Changes to a minibinder against a FadR family regulator

The target was a FadR family transcriptional regulator from Rhodobacterales.

Target sequence: MLREALKTLEAKGLVEARAKVGTRVLPQSRWNLFDRQVLAWKLESGPPAAFLASFQTVRQSLEVEAARLAAQNREAEHVRLLHYWQKQRMVMSHQPEPFAIAEFEIHRVVAEASGNPFLRASSAILEFGVAVGVLARLTEDRQAPEAGLSDLQAAGYDALIQAIEQGDPARAALVMAELTR

Starting binder sequence: SELERKERIYFRAVEAYYKLVEKLKDIVPNPEDIANDVFNYLLYLLGKGEDEEVLRIIDRIFAL

Computed backbone of the complex, before any changes:
Amino acid sequence: MLREALKTLEAKGLVEARAKVGTRVLPQSRWNLFDRQVLAWKLESGPPAAFLASFQTVRQSLEVEAARLAAQNREAEHVRLLHYWQKQRMVMSHQPEPFAIAEFEIHRVVAEASGNPFLRASSAILEFGVAVGVLARLTEDRQAPEAGLSDLQAAGYDALIQAIEQGDPARAALVMAELTR
Amino acid sequence: SELERKERIYFRAVEAYYKLVEKLKDIVPNPEDIANDVFNYLLYLLGKGEDEEVLRIIDRIFAL
């Protein structure tokens, strides 16, 4: 158990086992922040505002480009899945885990529709971390998402899906920029 | 799972290390060495199954 957990942390670049002298924590410059689990742990823990701002800069840039390309490259199945997950998100608005999953799935489908495998891979990592962080906050407060807050984002996701369905890359990018602000 | 739970505690211990370095950097000449000694003490306690003691120590470090 202990050795397995330490090997996980070492493989992710967080620590280094040194023979005869013990385990040393590595500088954060050595961390693999694009490791799905490391990012999820970090966002779950409630990180400093500066970390969140840096994360959001990268996240927004990638999700905006994914939305732009999704509007250019979408197929009918992508549009159907976007409508499905937006409906699930709205129906599940008072259940933290299904709500967070539905939101993650919207972003996953957008990245898939972009046709760019690097956007698909990076969105999967970043948006999983977002979903874990959102769920941790909702569970910590012991409250379901507020209907008013969900309604504000619901209009944004509806506009995003419409822009993608209509093949409007500039509008899809603009709406995604607002959703990931 | 029990492995995932241990991994989360270990990650929290890594974060506690950085908190200690931040608090010690203007007080002692070797903040990383001291913080790493504390980190290895936390690993020792985790190996003995003293998970709640580790979490309590981590909480106190973040309260500094």
């Amino acid at each position: 158990m202990l050795r397995e957990a330490l090997k996980t942390l070492e493989a992710k670049g967080l620590v280094e086992a040194r023979a005869k002298v013990g385990t040393r924590v590595l500088p954060q410059s050595r961390w693999n922040l694009f490791d799905r689990q490391v990012l999820a742990w970090k966002l779950e823990s409630g990180p400093p505002a500066a970390f969140l701002a840096s994360f959001q800069t990268v996240r927004q840039s990638l999700e905006v480009e994914a939305a732009r390309l999704a509007a250019q490259n979408r197929e009918a199945e992508h549009v159907r899945l976007l409508h499905y997950w937006q409906k699930q998100r709205m129906v599940m608005s008072h259940q933290p885990e299904p709500f967070a999953i539905a939101e993650f799935e919207i972003h996953r489908v957008v990245a898939e529709a972009s046709g760019n495998p690097f956007l698909r891979a990076s969105s999967a990592i970043l948006e999983f971390g977002v979903a874990v962080g959102v769920l941790a906050r909702l569970t910590e407060d012991r409250q379901a998402p507020e209907a008013g807050l969900s309604d504000l984002q619901a209009a944004g996701y509806d506009a995003l899906i419409q822009a993608i369905e209509q093949g409007d890359p500039a509008r899809a990018a603009l709406v995604m920029a607002e959703l990931t602000r | 799972s029990e492995l995932e739970r241990k991994e989360r505690i270990y990650f929290r211990a890594v974060e506690a290390y950085y908190k200690l370095v931040e608090k010690l950097k203007d007080i002692v000449p070797n903040p990383e060495d001291i913080a790493n000694d504390v980190f290895n003490y936390l690993l020792y306690l985790l190996g003995k199954g003293e998970d709640e003691e580790v979490l309590r120590i981590i909480d106190r470090i973040f309260a500094l």

All structures and effects on binding described here were predicted by computation, and none was measured in an experiment.

Mutant 1. The binder changes Asn36Asp and Leu43Ile left predicted binding about the same. In helix 2, Asn36 had hydrogen-bonded to the backbone of target Thr23 and Val25 and rested against Arg24. Asp36, which lacks the amide's hydrogen-bond donor, made no lasting contact. Ile43 kept target Leu6 but lost Thr23, while binder Tyr18 lost target Pro27 and binder Asp33 lost its salt bridge to Arg24. The contacts did not explain why these losses cost so little. The starting sequence remained the working design.

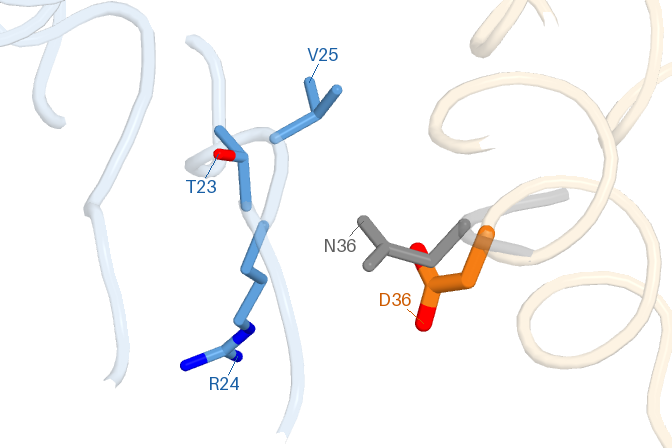
Asn36Asp is shown with the old side chain in gray, the new one in orange, and target Thr23, Arg24 and Val25 in blue. Only one of the repeated predictions is pictured each time, with dashes for its possible hydrogen bonds; the text counts only contacts that most of the models share.

Mutant 2. Gly47Glu and Asp51Glu together were predicted to strengthen binding. Gly47 in helix 2 had only grazed target Leu2, whereas Glu47 packed against it. Position 51 in helix 3 had no stable contact before or after. The added packing may have helped, as may glutamate's greater preference for helices, but neither change was tried alone. Both entered the working design.

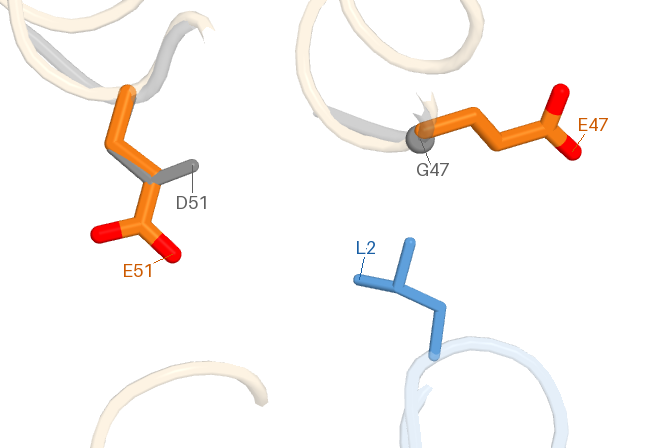
Gly47Glu and Asp51Glu are shown with target Leu2.

Mutant 3. With Glu47Ser, predicted binding was weaker. The short serine only brushed target Leu2, against which glutamate had packed. This suggested that position 47 benefited from a side chain with more reach, a stronger helix preference, or both. Glu47 was retained.

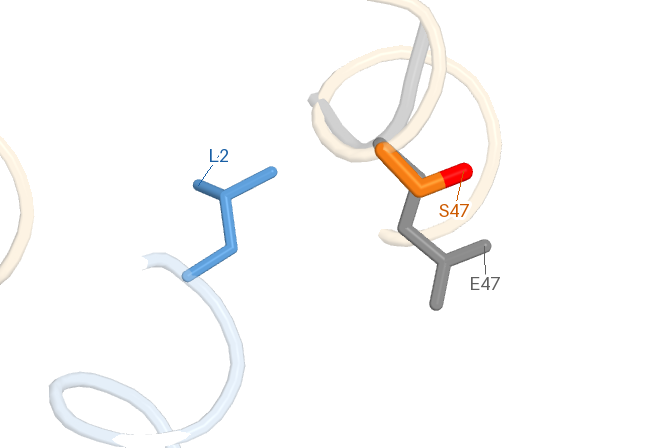
Glu47Ser is shown with target Leu2.

Mutant 4. Glu2Asn made no appreciable difference to predicted binding. In the working design, Glu2 sat at the start of helix 1 with no persistent target contact, and Asn2 only skimmed target Met1. The charge at this edge of the interface seemed to matter little, and the change was not kept.

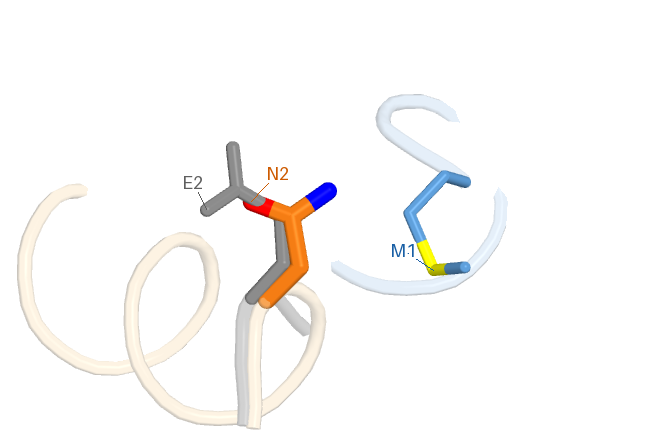
Glu2Asn is shown with target Met1.

Mutant 5. The pair Glu32Asp and Asn40Gln, both in helix 2, was predicted to weaken binding. Neither residue at position 32 engaged the target consistently. Gln40 preserved the hydrogen bond to the backbone of target Thr23 but lost Asn40's packing there. Binder Asn36 also lost its hydrogen bonds to the target backbone, and binder Phe39 lost target Val15. The longer amide may have displaced this stretch of helix, although its effect was not isolated. Both changes were dropped.

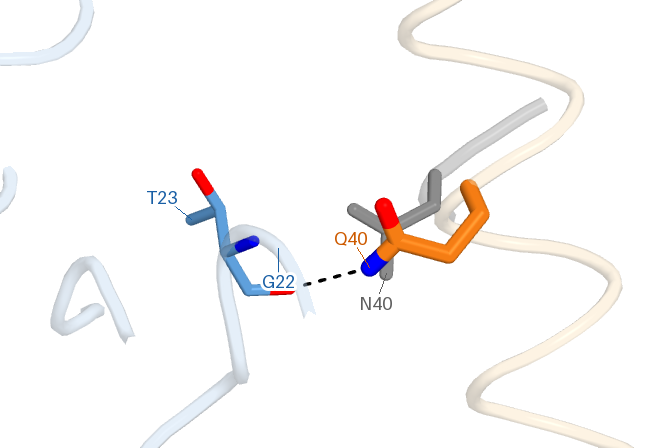
Asn40Gln is shown with target Gly22 and Thr23.

Mutant 6. After Leu3Met and Tyr10Asp, predicted binding was far weaker, and the binder could not be placed reliably on the target. In helix 1, Leu3 had lain against target Met1, Glu4 and Ala5, while Tyr10 had covered target Leu2, Ala5, Leu6 and Leu9. Burying a carboxylate against that nonpolar patch would be costly, making Asp10 the likelier cause, though Met3 could have contributed. The working design stayed as it was.

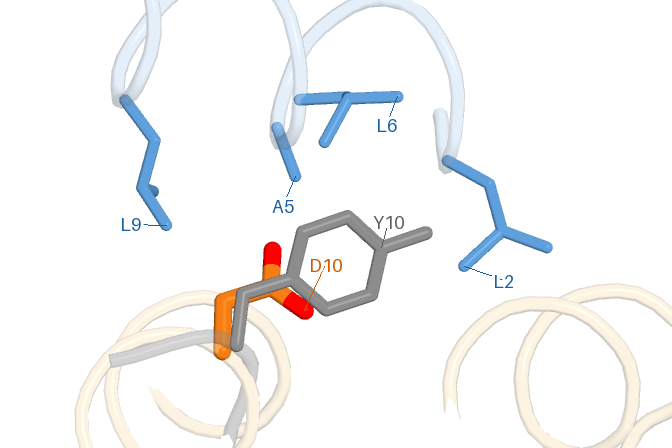
Tyr10Asp is shown laid onto the earlier design's pose, with target Leu2, Ala5, Leu6 and Leu9.

Mutant 7. Asn40His with Glu47Phe was predicted to weaken binding greatly. Asn40 had fitted against target Thr23 and bonded to its backbone, and Glu47 had leaned on target Leu2. No dependable arrangement of the mutant complex emerged, so its contacts were unknown. Either ring might have been too bulky for its place on helix 2. Neither change was adopted.

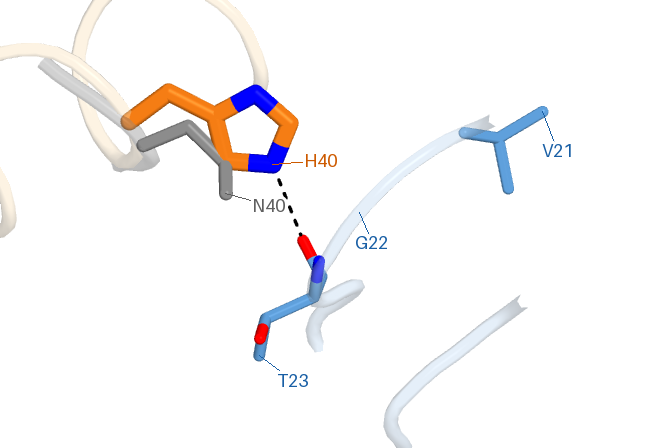
Asn40His is shown with target Val21, Gly22 and Thr23.

Mutant 8. Glu2Trp and Tyr10Lys gave far weaker predicted binding, with the binder's position left uncertain. Glu2 had held no regular contact, whereas Tyr10 had occupied the target's leucine-rich patch. Both a negative and a positive charge at position 10 had now accompanied large losses, suggesting that this patch disfavored charge, although each came with a second change. The pair was discarded.

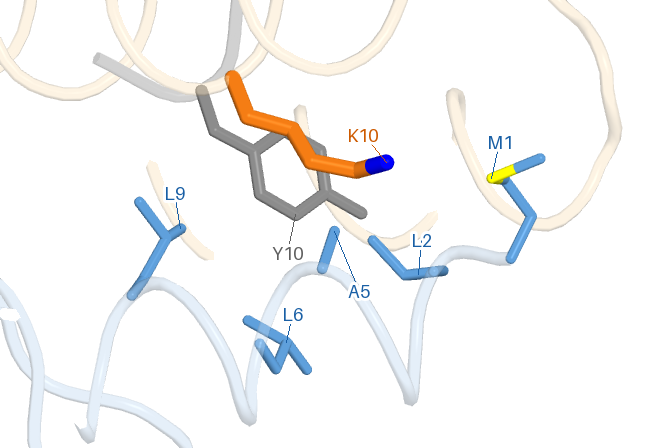
Tyr10Lys is shown with target Met1, Leu2, Ala5, Leu6 and Leu9.

Mutant 9. With Tyr18His and Ile34Glu, predicted binding was stronger. His18 in helix 1 kept tyrosine's packing against target Val25, Pro27 and Gln28 and its hydrogen bond to the Leu26 backbone. It gave up target Trp31 and the bond to the Gln28 backbone, and binder Val14 lost target Val25. Position 34 in helix 2 had no sustained target contact in either form. The contacts did not account for the gain, which could not be assigned to one change. Both joined the working design.

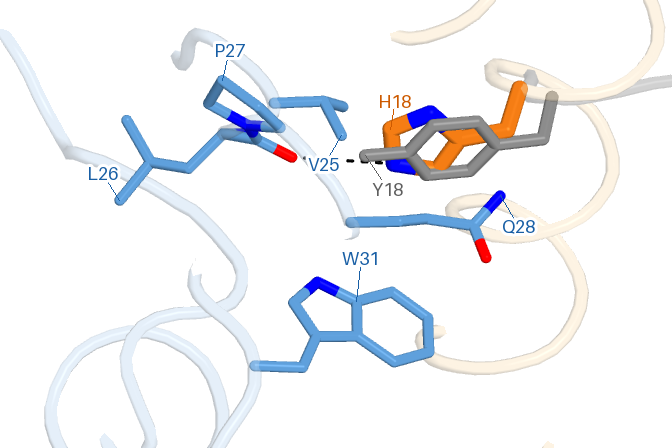
Tyr18His is shown with target Val25, Leu26, Pro27, Gln28 and Trp31.

Mutant 10. Leu3Val left predicted binding essentially unchanged. The shorter valine still met target Glu4 and Ala5 but no longer reached Met1, so that particular contact appeared dispensable. The working design kept Leu3.

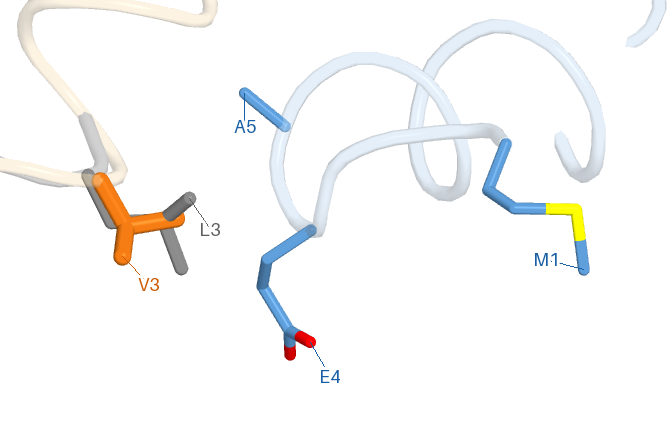
Leu3Val is shown with target Met1, Glu4 and Ala5.

Mutant 11. Combining Leu3Trp and Phe11Tyr was predicted to weaken binding. Trp3 held target Met1 and Glu4 but lost Ala5. Phe11, midway along helix 1, had nestled among target Leu14, Trp31, Trp41 and Lys42, and Tyr11 kept all but Lys42. Binder Lys6 also lost target Leu2, and binder Glu15 lost its hydrogen bond to target Ser45. Extra bulk at position 3, or a hydroxyl in the largely nonpolar site around position 11, may have shifted the helix. Neither was carried forward.

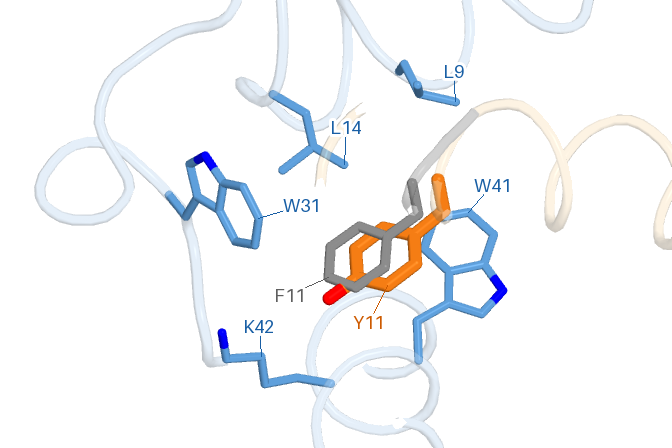
Phe11Tyr is shown with target Leu9, Leu14, Trp31, Trp41 and Lys42.

Mutant 12. Glu2Thr and Phe11Leu made predicted binding far weaker, and no trustworthy placement of the binder was found. Glu2 had touched target Met1 in this working design, but position 2 had earlier tolerated asparagine. The more plausible cause was therefore the removal of Phe11's flat ring from target Trp31 and Trp41, though this was not tested separately. Both changes were set aside.

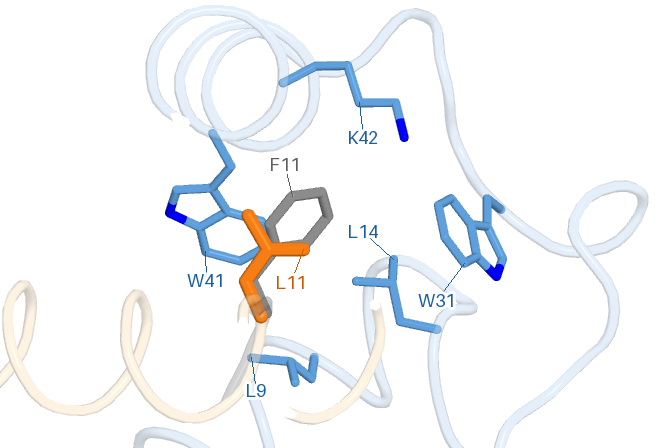
Phe11Leu is shown with target Leu9, Leu14, Trp31, Trp41 and Lys42.

Mutant 13. For Glu7Ile with Glu15Asp, both in helix 1, predicted binding was much weaker. Ile7 still packed against target Ala5, Thr8 and Trp41 but could not supply glutamate's hydrogen bond to Thr8. Asp15 preserved both the salt bridge to target Lys42 and the hydrogen bond to Ser45, while binder Leu3 lost target Glu4 and Ala5. The missing Thr8 bond may have loosened the start of the helix, or the shorter aspartate may have pulled it out of position. Both glutamates were retained.

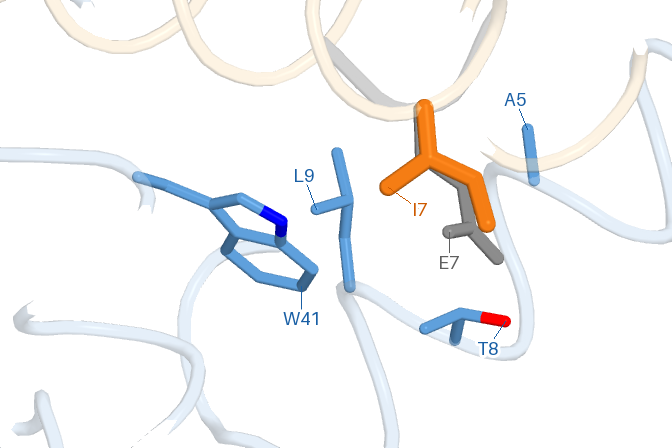
Glu7Ile is shown with target Ala5, Thr8, Leu9 and Trp41.

Mutant 14. Tyr17Phe had no clear effect on predicted binding. Either ring at this helix 1 position rested on target Val25, implying that the hydroxyl added little. Tyr17 stayed in the working design.

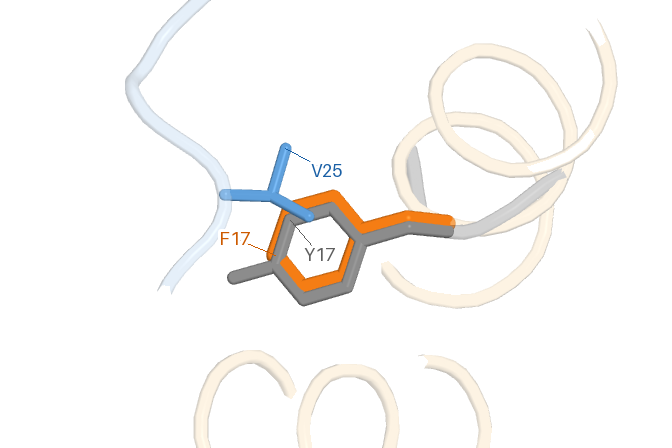
Tyr17Phe is shown with target Val25.

Mutant 15. Tyr10Ile was predicted to strengthen binding. Isoleucine covered the same target residues as tyrosine: Leu2, Ala5, Leu6 and Leu9. Around it, binder Glu7 gained target Leu9 and binder Leu46 gained target Leu2, while binder Lys6 lost Leu2. A compact, wholly nonpolar side chain probably suited this aliphatic patch and let its neighbors settle closer. Ile10 was taken into the working design.

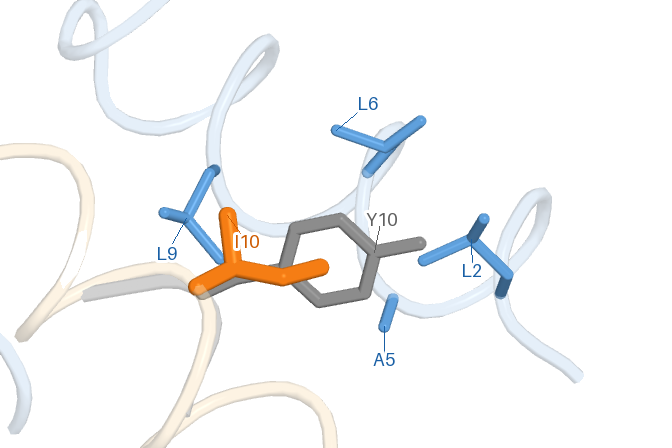
Tyr10Ile is shown with target Leu2, Ala5, Leu6 and Leu9.

Mutant 16. With Leu3Val and His18Phe, predicted binding stayed about level. Val3 this time matched leucine's contacts with target Met1, Glu4 and Ala5. Phe18 kept target Val25, Pro27 and Gln28 and added Trp31, but lost the hydrogen bond to the Leu26 backbone. The added packing may have offset the missing bond. The working design was not altered.

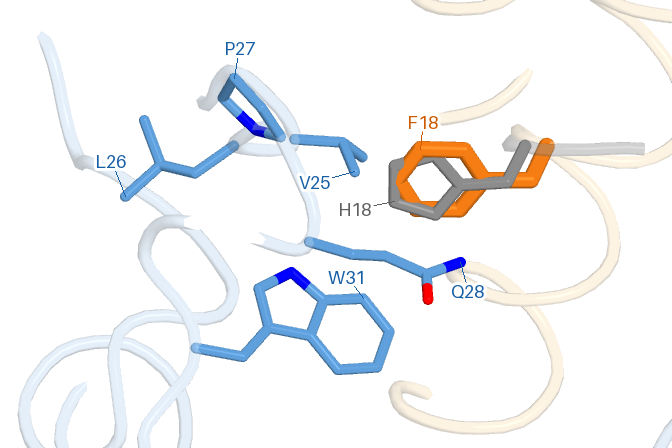
His18Phe is shown with target Val25, Leu26, Pro27, Gln28 and Trp31.

Mutant 17. Asn36Gln and Phe62Leu were predicted to leave binding much as it was. Gln36 reproduced asparagine's hydrogen bonds to the backbone of target Thr23 and Val25 and its packing against Arg24. Position 62 in helix 3 had no consistent target contact either way. Binder Asp33 lost its salt bridge to target Arg24, and binder Phe39 lost target Val15 and Thr23, with no evident net cost. The changes were not kept.

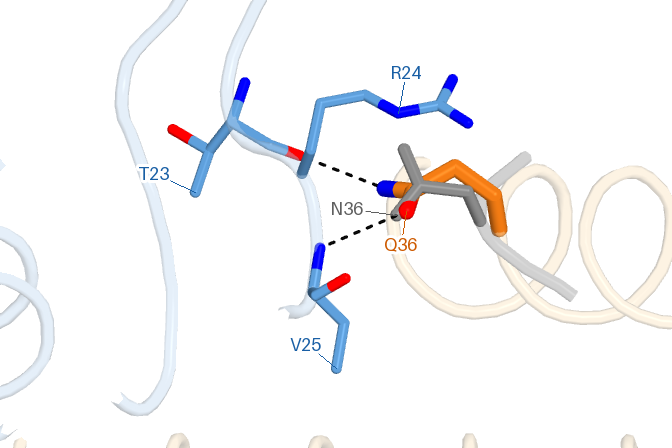
Asn36Gln is shown with target Thr23, Arg24 and Val25.

Mutant 18. Leu3Asp together with Phe11Val was predicted to weaken binding sharply. Asp3 traded leucine's packing for a hydrogen bond to the backbone of target Met1. Val11 touched target Leu9 and Trp41 but no longer reached Leu14, Trp31 or Lys42. Valine probably underfilled the aromatic site, and aspartate may have been repelled by target Glu4, but their shares could not be separated. Both were rejected.

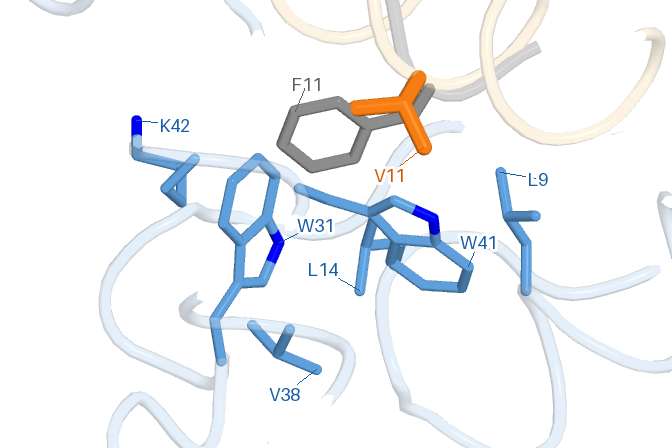
Phe11Val is shown with target Leu9, Leu14, Trp31, Val38, Trp41 and Lys42.

The best design overall was mutant 15, which carried Tyr10Ile, Tyr18His, Ile34Glu, Gly47Glu and Asp51Glu. Its predicted binding was far stronger than that of the starting design, and its interface was modelled with confidence.

Final binder sequence: SELERKERIIFRAVEAYHKLVEKLKDIVPNPEDEANDVFNYLLYLLEKGEEEEVLRIIDRIFAL

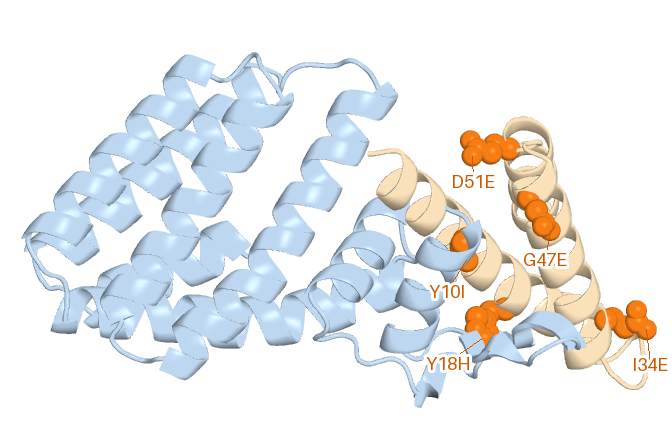
The whole final complex is shown with the target in pale blue, the binder in pale orange, and the side chains that differ from the start as orange spheres.

Against this target, the predictions favored a nonpolar center on binder helix 1: isoleucine at position 10 against the target's leucines, and phenylalanine at 11 against its Trp31 and Trp41. Around that center, binder Glu7 bonded to target Thr8, Arg8 paired with target Glu44, and Glu15 engaged target Lys42 and Ser45. Binder position 3 accepted leucine or valine, 17 accepted tyrosine or phenylalanine, and 18 accepted histidine or phenylalanine.

On helix 2, the favored design used asparagines at 36 and 40 to bond to the target backbone, with Phe39, Leu43 and Leu46 supplying nonpolar packing. Position 36 also tolerated aspartate or glutamine. Glutamate was preferred to serine at 47, although its contact with target Leu2 did not persist in the final model.

The predictions disfavored mutants with a charge at binder position 10, a smaller aliphatic residue or tyrosine at 11, aspartate or tryptophan at 3, a larger side chain at 40, or isoleucine at 7 combined with aspartate at 15. Each of these cautions rested on paired changes, with the most consistent evidence at positions 10 and 11.